# A minibinder against an Aeromonas GIY-YIG nuclease family protein

The binder covers a surface formed by two helical stretches of the target and their neighbouring loops, where aromatic and methionine side chains lie among charged ones. The target is a GIY-YIG nuclease family protein from Aeromonas, and the sequence here may be a single domain of it.

Target sequence: MVLVEEVQLPKADKGYIYFADITLNGETFTKVGYSQNPNRRFTYDLSEFELDEVQIRFRNIIPMMEWMYDFPEGTPRASYWEEFLHTVMRKSGCWHEPEHEFSGSTECYLLSPREYKAAIDYLEEQLQMMAPPNGWCIPYSMD

The binder has 63 residues and meets this surface mainly through its first and third helices.

Starting design: SLAERRHETFKAQYRLTLTLKKNGVSEAEARRRVEAFLREKLGDDERGISLMLDFTEFIMNRR

The predicted pose of the binder on its target:
Amino acid sequence: MVLVEEVQLPKADKGYIYFADITLNGETFTKVGYSQNPNRRFTYDLSEFELDEVQIRFRNIIPMMEWMYDFPEGTPRASYWEEFLHTVMRKSGCWHEPEHEFSGSTECYLLSPREYKAAIDYLEEQLQMMAPPNGWCIPYSMD
Amino acid sequence: SLAERRHETFKAQYRLTLTLKKNGVSEAEARRRVEAFLREKLGDDERGISLMLDFTEFIMNRR
Repeated sequence: MVLVEEVQLPKADKGYIYFADITLNGETFTKVGYSQNPNRRFTYDLSEFELDEVQIRFRNIIPMMEWMYDFPEGTPRASYWEEFLHTVMRKSGCWHEPEHEFSGSTECYLLSPREYKAAIDYLEEQLQMMAPPNGWCIPYSMD
Repeated sequence: SLAERRHETFKAQYRLTLTLKKNGVSEAEARRRVEAFLREKLGDDERGISLMLDFTEFIMNRR
């Protein structure tokens, strides 16, 4: 059974990009992904682990809004921003392969507090270029 | 404002990048043309140029 610290999801048009701290068999790392329901994303993929071996705590959940995909030509797919973010983060060299494989284990990172903040700030800057001019920021993050 | 300039420039560079890719322009040449466009529109906004060139590179390398 997987212990998820469930969070109240902000309103979204197109699902969520999430930053999840996963503790799996004593190893802690951050997974970045996309899901229509982050609270249930790992229910089946990590079910082989006992409760004390798996914990999931969300650092950020970023609601994807319709305007993030509203371009004149070639509207991006809902997962587009997830793909883009991984491309950039892998260039930073923080990529991490967890000891145990699971669905999404290739999308994990070891992030210092500075690297985490930089990743969130980068994503926010990218999304703000698409947002209406009145300002937008990534909604409330977990501690 | 800077935010408005970045917003309009981002939309324009996205369209330019898609057009260059559709026309079979190489990544290197596309990057060169998009960078020149960004310099004209954003001037000394190095951060905005860098962020948008990351986007151009991603688009050009996607299958």

All structures and outcomes here are computed, and none is measured. Each design is made from the best one so far, called the working design, and compared with it. Residues cited with numbers up to 63 belong to the binder, and those from 71 onward to the target.

## Helix 3 and the surface around target Glu125

The likely effect of R47V is weaker predicted binding. Binder Arg47, in helix 3, forms a salt bridge with target Glu125. Valine is short and uncharged and makes no lasting contact with the target, so the lost charge pair is a plausible cause.

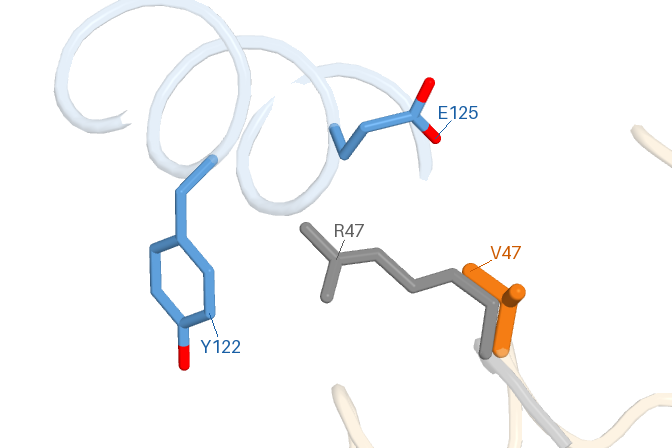
R47V beside target Tyr122 and Glu125, with the old side chain in gray, the new one in orange and target residues in blue. Dashes in these pictures mark polar contacts in a single prediction; the text goes by what most predictions agree on, which may be fewer bonds.

If R6L, K11Y and F58M are made together, the binder is predicted to bind far worse. In the working design, Arg6 of helix 1 rests on target Met129, Lys11 has no stable partner, and Phe58 of helix 3 lies against target Tyr80, Glu83, Phe84 and Thr87. The variant cannot be placed reliably on the target. Losing the aromatic ring may matter, but this design cannot separate the three substitutions.

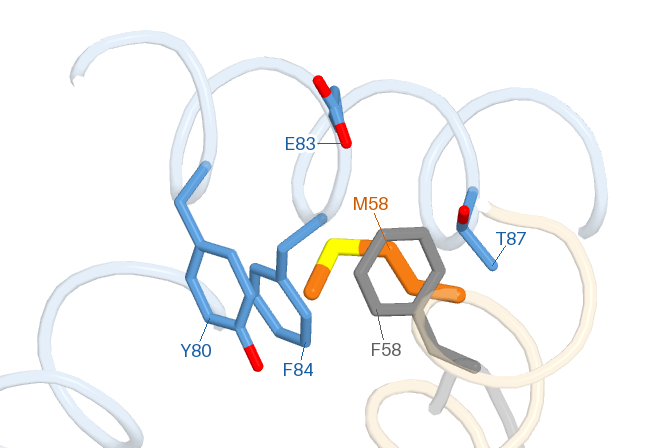
F58M with target Tyr80, Glu83, Phe84 and Thr87.

The combination of S26D, S50E and L51R seems to hurt predicted binding. Binder positions 26, in a loop, and 50, in helix 3, make no persistent target contact before or after. Leu51 sits among target Tyr122, Glu125, Gln126 and Met129, and arginine keeps these neighbours while adding a salt bridge to Glu125. In helix 1, Ala3 gains contact with target Pro133, but His7 loses its hydrogen bond to the Ala131 backbone and Phe10 leaves Met129.

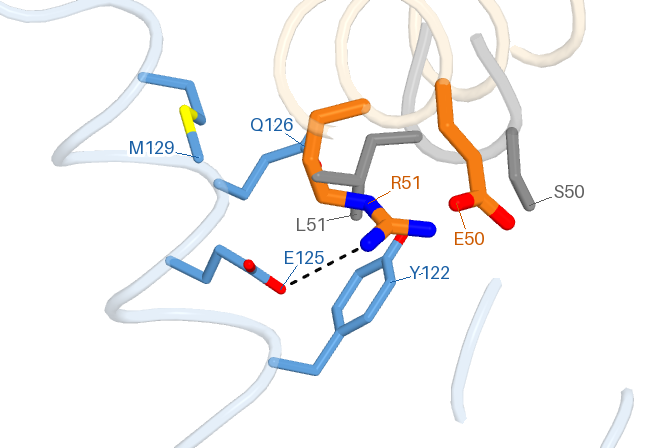
L51R and S50E with target Tyr122, Glu125, Gln126 and Met129.

The expected effect of L51R alone is also weaker binding. Arginine keeps the backbone hydrogen bond with target Gln126 and trades packing on Glu125 for a salt bridge, while binder Phe10 shifts from target Met129 to Trp81. The new charge pair apparently does not make up for disturbing the nonpolar fit.

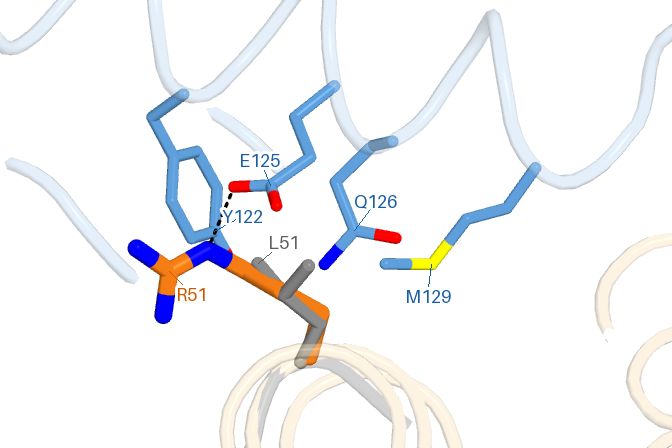
L51R with target Tyr122, Glu125, Gln126 and Met129.

## Helix 1 and the loop around target Pro72

With R15M, the binder is predicted to bind about equally well. Arginine and methionine both lean on target Pro72, which suggests that this contact needs no positive charge. The working design keeps Arg15.

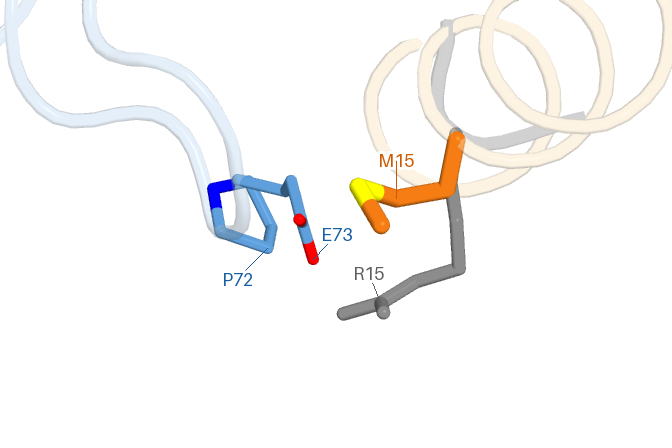
R15M beside target Pro72 and Glu73.

The F10D change seems to hurt modelled binding badly. Binder Phe10 touches target Phe71, Met129 and Met130, linking a loop to a helix, and the aspartate variant finds no dependable binding position. A small charged group is probably a poor replacement for a ring among these nonpolar side chains.

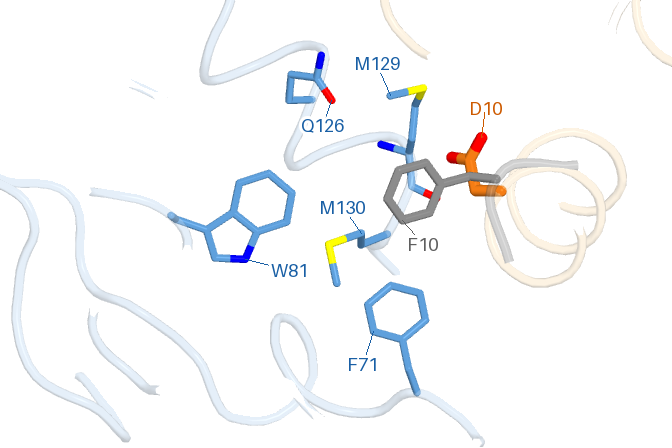
F10D laid onto the earlier design's pose, with target Phe71, Trp81, Gln126, Met129 and Met130.

## The target helix from Tyr122 to Met130

The likely effect of R47E is that computed binding gets weaker. The salt bridge from binder position 47 to target Glu125 gives way to two negative charges close together, which presumably repel.

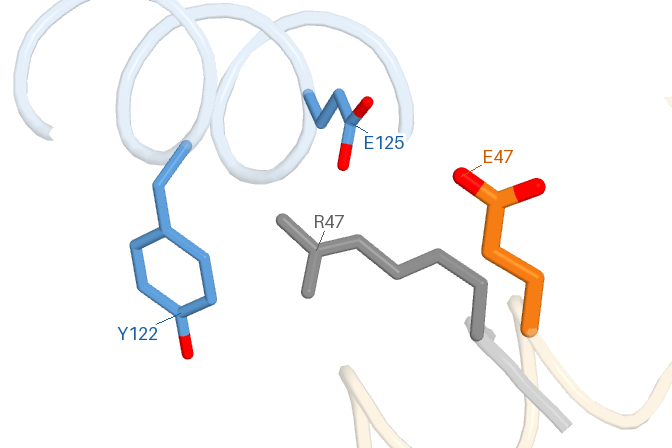
R47E beside target Tyr122 and Glu125.

If L51V is made, the binder is expected to bind far worse. Binder Leu51 spans target Tyr122, Glu125, Gln126 and Met129, whereas with valine the binder's placement becomes uncertain. Valine is shorter, branches next to the backbone and favors helices less, and any of these could spoil the fit.

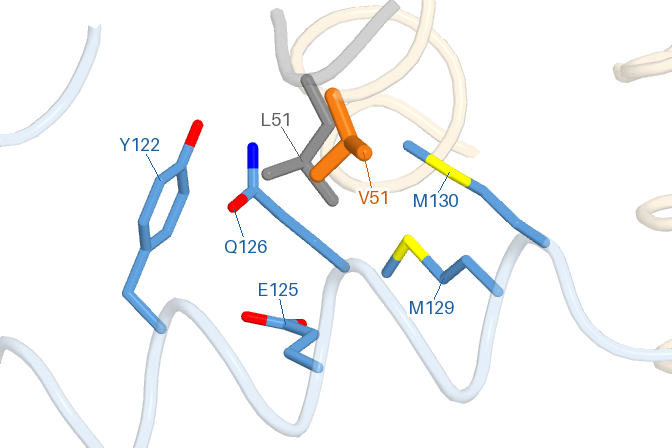
L51V with target Tyr122, Glu125, Gln126, Met129 and Met130.

The L51D change appears to hurt predicted binding. Aspartate retains contact with target Met129 and the backbone hydrogen bond with Gln126, but gives up leucine's other packing and brings a negative charge near Glu125. Binder Glu4 also leaves target Pro133, and His7 loses its bond to the Ala131 backbone. The contacts do not explain why aspartate costs less than valine.

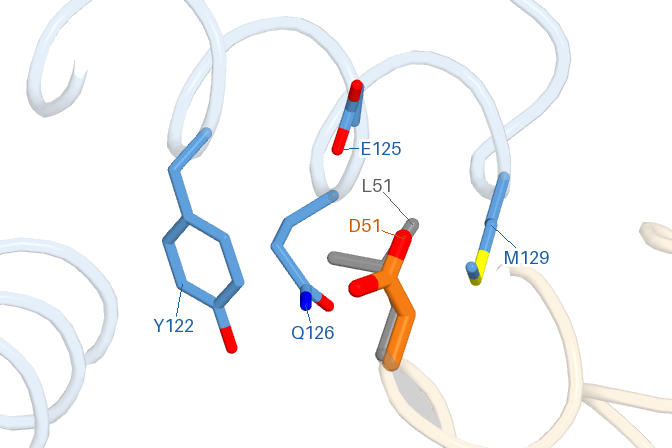
L51D with target Tyr122, Glu125, Gln126 and Met129.

The predicted effect of R47M is much weaker binding. Methionine only grazes target Glu125, where binder Arg47 makes a salt bridge. Together with the valine and glutamate results, this points to a need for the positive charge, though it is unclear why methionine fares worst. The starting sequence remains the working design.

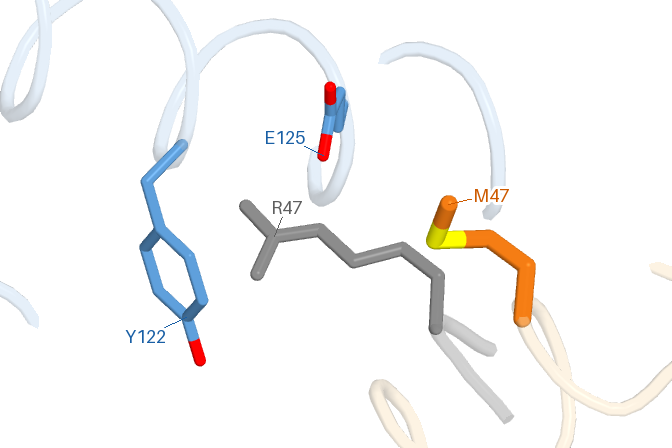
R47M beside target Tyr122 and Glu125.

## The surface around target Tyr80 and Phe84

If A12G, N23D and R62W are made together, the binder is predicted to bind better. Positions 12 and 23 in helix 1 have no steady target partner in either form. In the binder's terminal loop, Arg62 lies on target Tyr80 and pairs with Glu83. Tryptophan keeps Tyr80, hydrogen-bonds to Glu83 and extends over Pro76 and Arg77.

Elsewhere, binder Lys11 gains target Pro72 and Phe55 gains Phe71, while Glu4 loses Pro133 and His7 loses its bond to the Ala131 backbone. The broad indole ring is a plausible source of the gain, but its effect is not isolated. All three substitutions enter the working design.

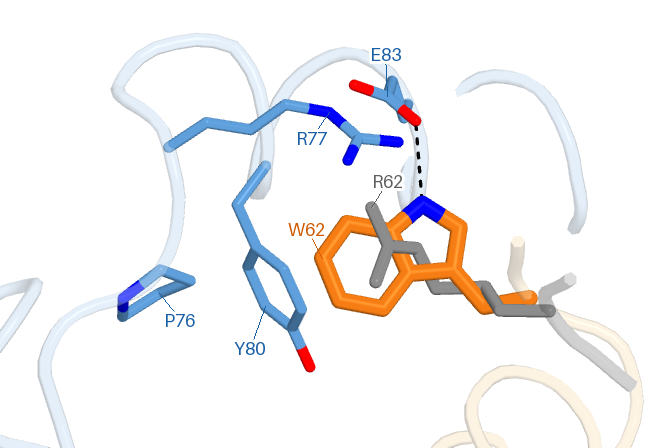
R62W with target Pro76, Arg77, Tyr80 and Glu83.

The I59G change seems to hurt computed binding severely. Binder Ile59 touches target Tyr80 in the working design, and the glycine variant has no well-defined place on the target. Glycine removes the side chain and may also loosen helix 3.

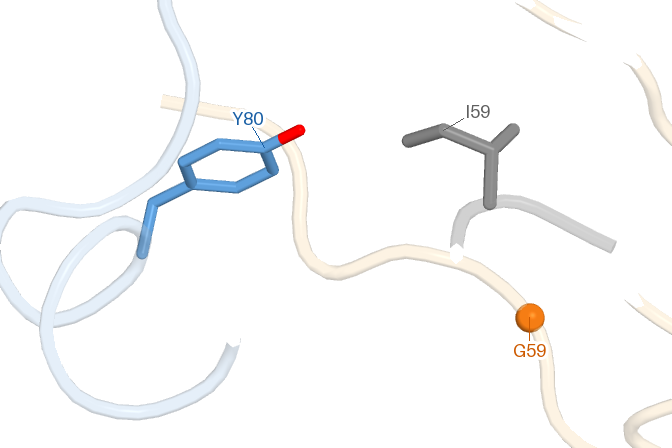
I59G laid onto the earlier design's pose, beside target Tyr80.

The expected effect of Y14F, R47E and F58K together is far weaker binding. Beforehand, binder Tyr14 lies against target Phe71 and Pro72, Arg47 pairs with Glu125, and Phe58 covers the patch around Phe84. Afterwards, the modelled complex is too uncertain to read. R47E is already unfavorable alone, and lysine may suit that patch poorly, but the shares of F58K and Y14F are unknown.

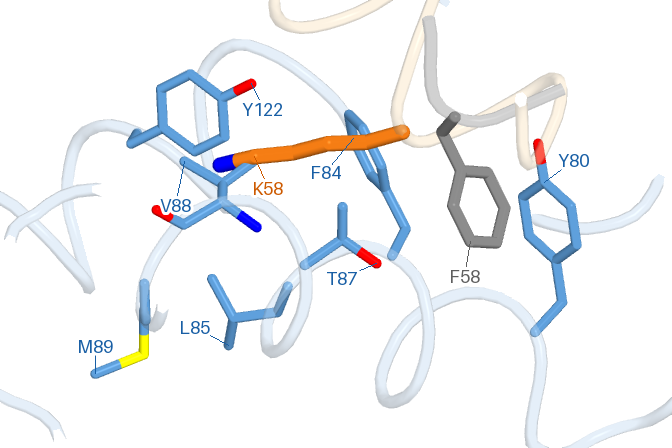
F58K laid onto the earlier design's pose, with target residues including Tyr80, Phe84, Thr87 and Tyr122.

With F55I, the binder is predicted to bind better. Phe55, in helix 3, contacts target Phe71, Tyr80, Trp81 and Phe84, while isoleucine keeps Phe84 and reaches Gln126. Binder His7 stops touching target Ala131, and Ile59 stops touching Tyr80. The smaller side chain may seat the helix more comfortably, although the contacts alone do not account for the gain. F55I is carried forward.

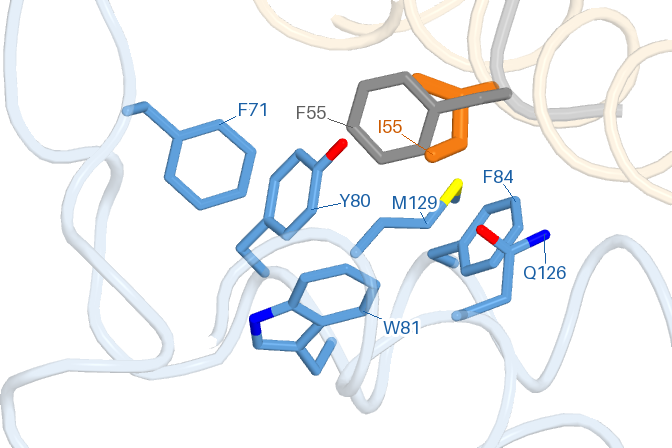
F55I with target Phe71, Tyr80, Trp81, Phe84, Gln126 and Met129.

## Helix 1 at target Met129 and Ala131

The H7R change seems to help predicted binding. Binder His7 hydrogen-bonds to the backbone of target Met129 and touches Met130, whereas arginine lies along Met129 and Ala131. In helix 3, Leu51 regains contact with target Met129 and Ile55 picks up Trp81. A long, flexible side chain at the end of the target helix may let both binder helices settle better. H7R joins the working design.

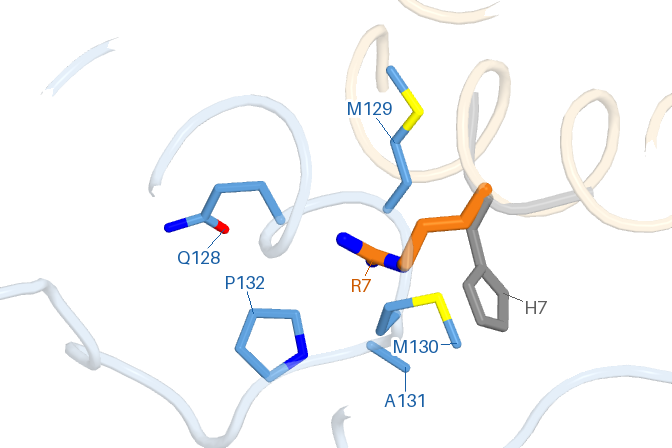
H7R with target Gln128, Met129, Met130, Ala131 and Pro132.

## Helix 3 across target Phe84 and Tyr122

The likely effect of F58L is a large drop in predicted binding. Binder Phe58 rests against target Tyr80, Glu83, Phe84 and Thr87, and with leucine no trustworthy arrangement emerges. Since leucine is also nonpolar, the size and flat face of the ring probably matter.

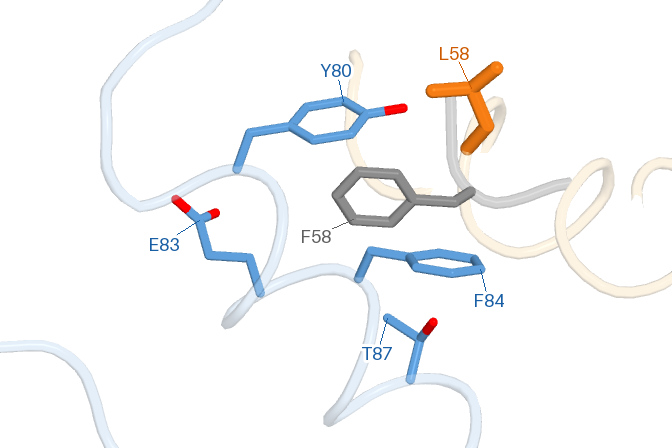
F58L laid onto the earlier design's pose, with target Tyr80, Glu83, Phe84 and Thr87.

If L51E is made, the binder is expected to bind far worse. Of leucine's packing partners, glutamate keeps only target Tyr122, and the backbone hydrogen bond moves there from Gln126. Its charge sits near target Glu125, which loses its salt bridge with binder Arg47, and binder Ile55 leaves Trp81 and Gln126. New contacts from binder Tyr14 to target Glu73 and from Asp54 to Lys91 apparently cannot offset the repulsion and lost packing.

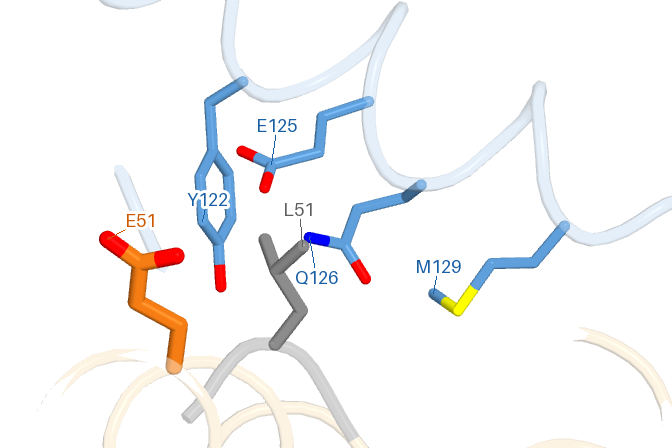
L51E with target Tyr122, Glu125, Gln126 and Met129.

The L51I change appears to hurt modelled binding greatly. Binder Leu51 fits against the target helix from Tyr122 to Met129, but its isomer leaves the binder without a reliable position. As with valine, branching next to the backbone may be the wrong shape for this site.

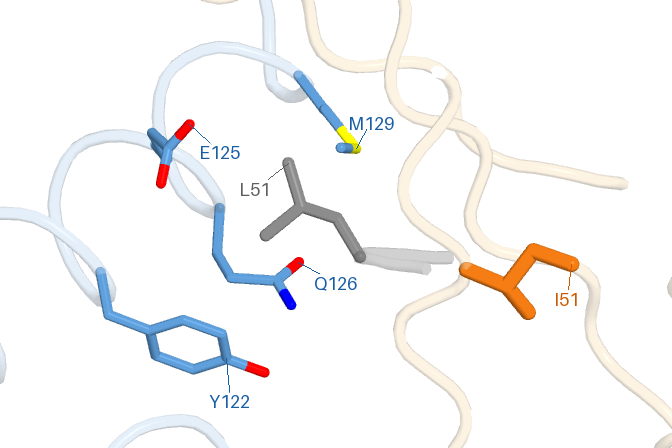
L51I laid onto the earlier design's pose, with target Tyr122, Glu125, Gln126 and Met129.

## The whole interface

The best design carries H7R, A12G, N23D, F55I and R62W. It is predicted to bind far better than the starting design, and its interface is modelled with confidence.

Final sequence: SLAERRRETFKGQYRLTLTLKKDGVSEAEARRRVEAFLREKLGDDERGISLMLDITEFIMNWR

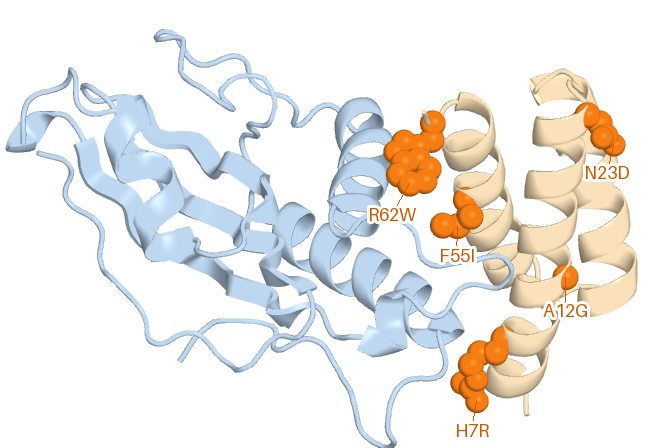
The final complex, with the target in pale blue, the binder in pale orange and side chains that differ from the start as orange spheres.

The predictions favor a binder anchored by Phe10, Leu51 and Phe58, with Arg47 supplying a positive charge opposite target Glu125. Position 51 prefers leucine over every charged or beta-branched replacement tried. Position 58 prefers its aromatic ring against target Tyr80 and Phe84. Position 10 appears to need a nonpolar group for target Phe71, Met129 and Met130, although aspartate is the only alternative examined.

Around these anchors, the predictions favor isoleucine over phenylalanine at binder position 55 and arginine over histidine at 7. Tryptophan at 62 is supported only together with A12G and N23D, and position 15 accepts arginine or methionine. They argue against acidic side chains at 10, 47 and 51, against giving up the charge of Arg47 or the ring of Phe58, and against glycine at 59 in helix 3.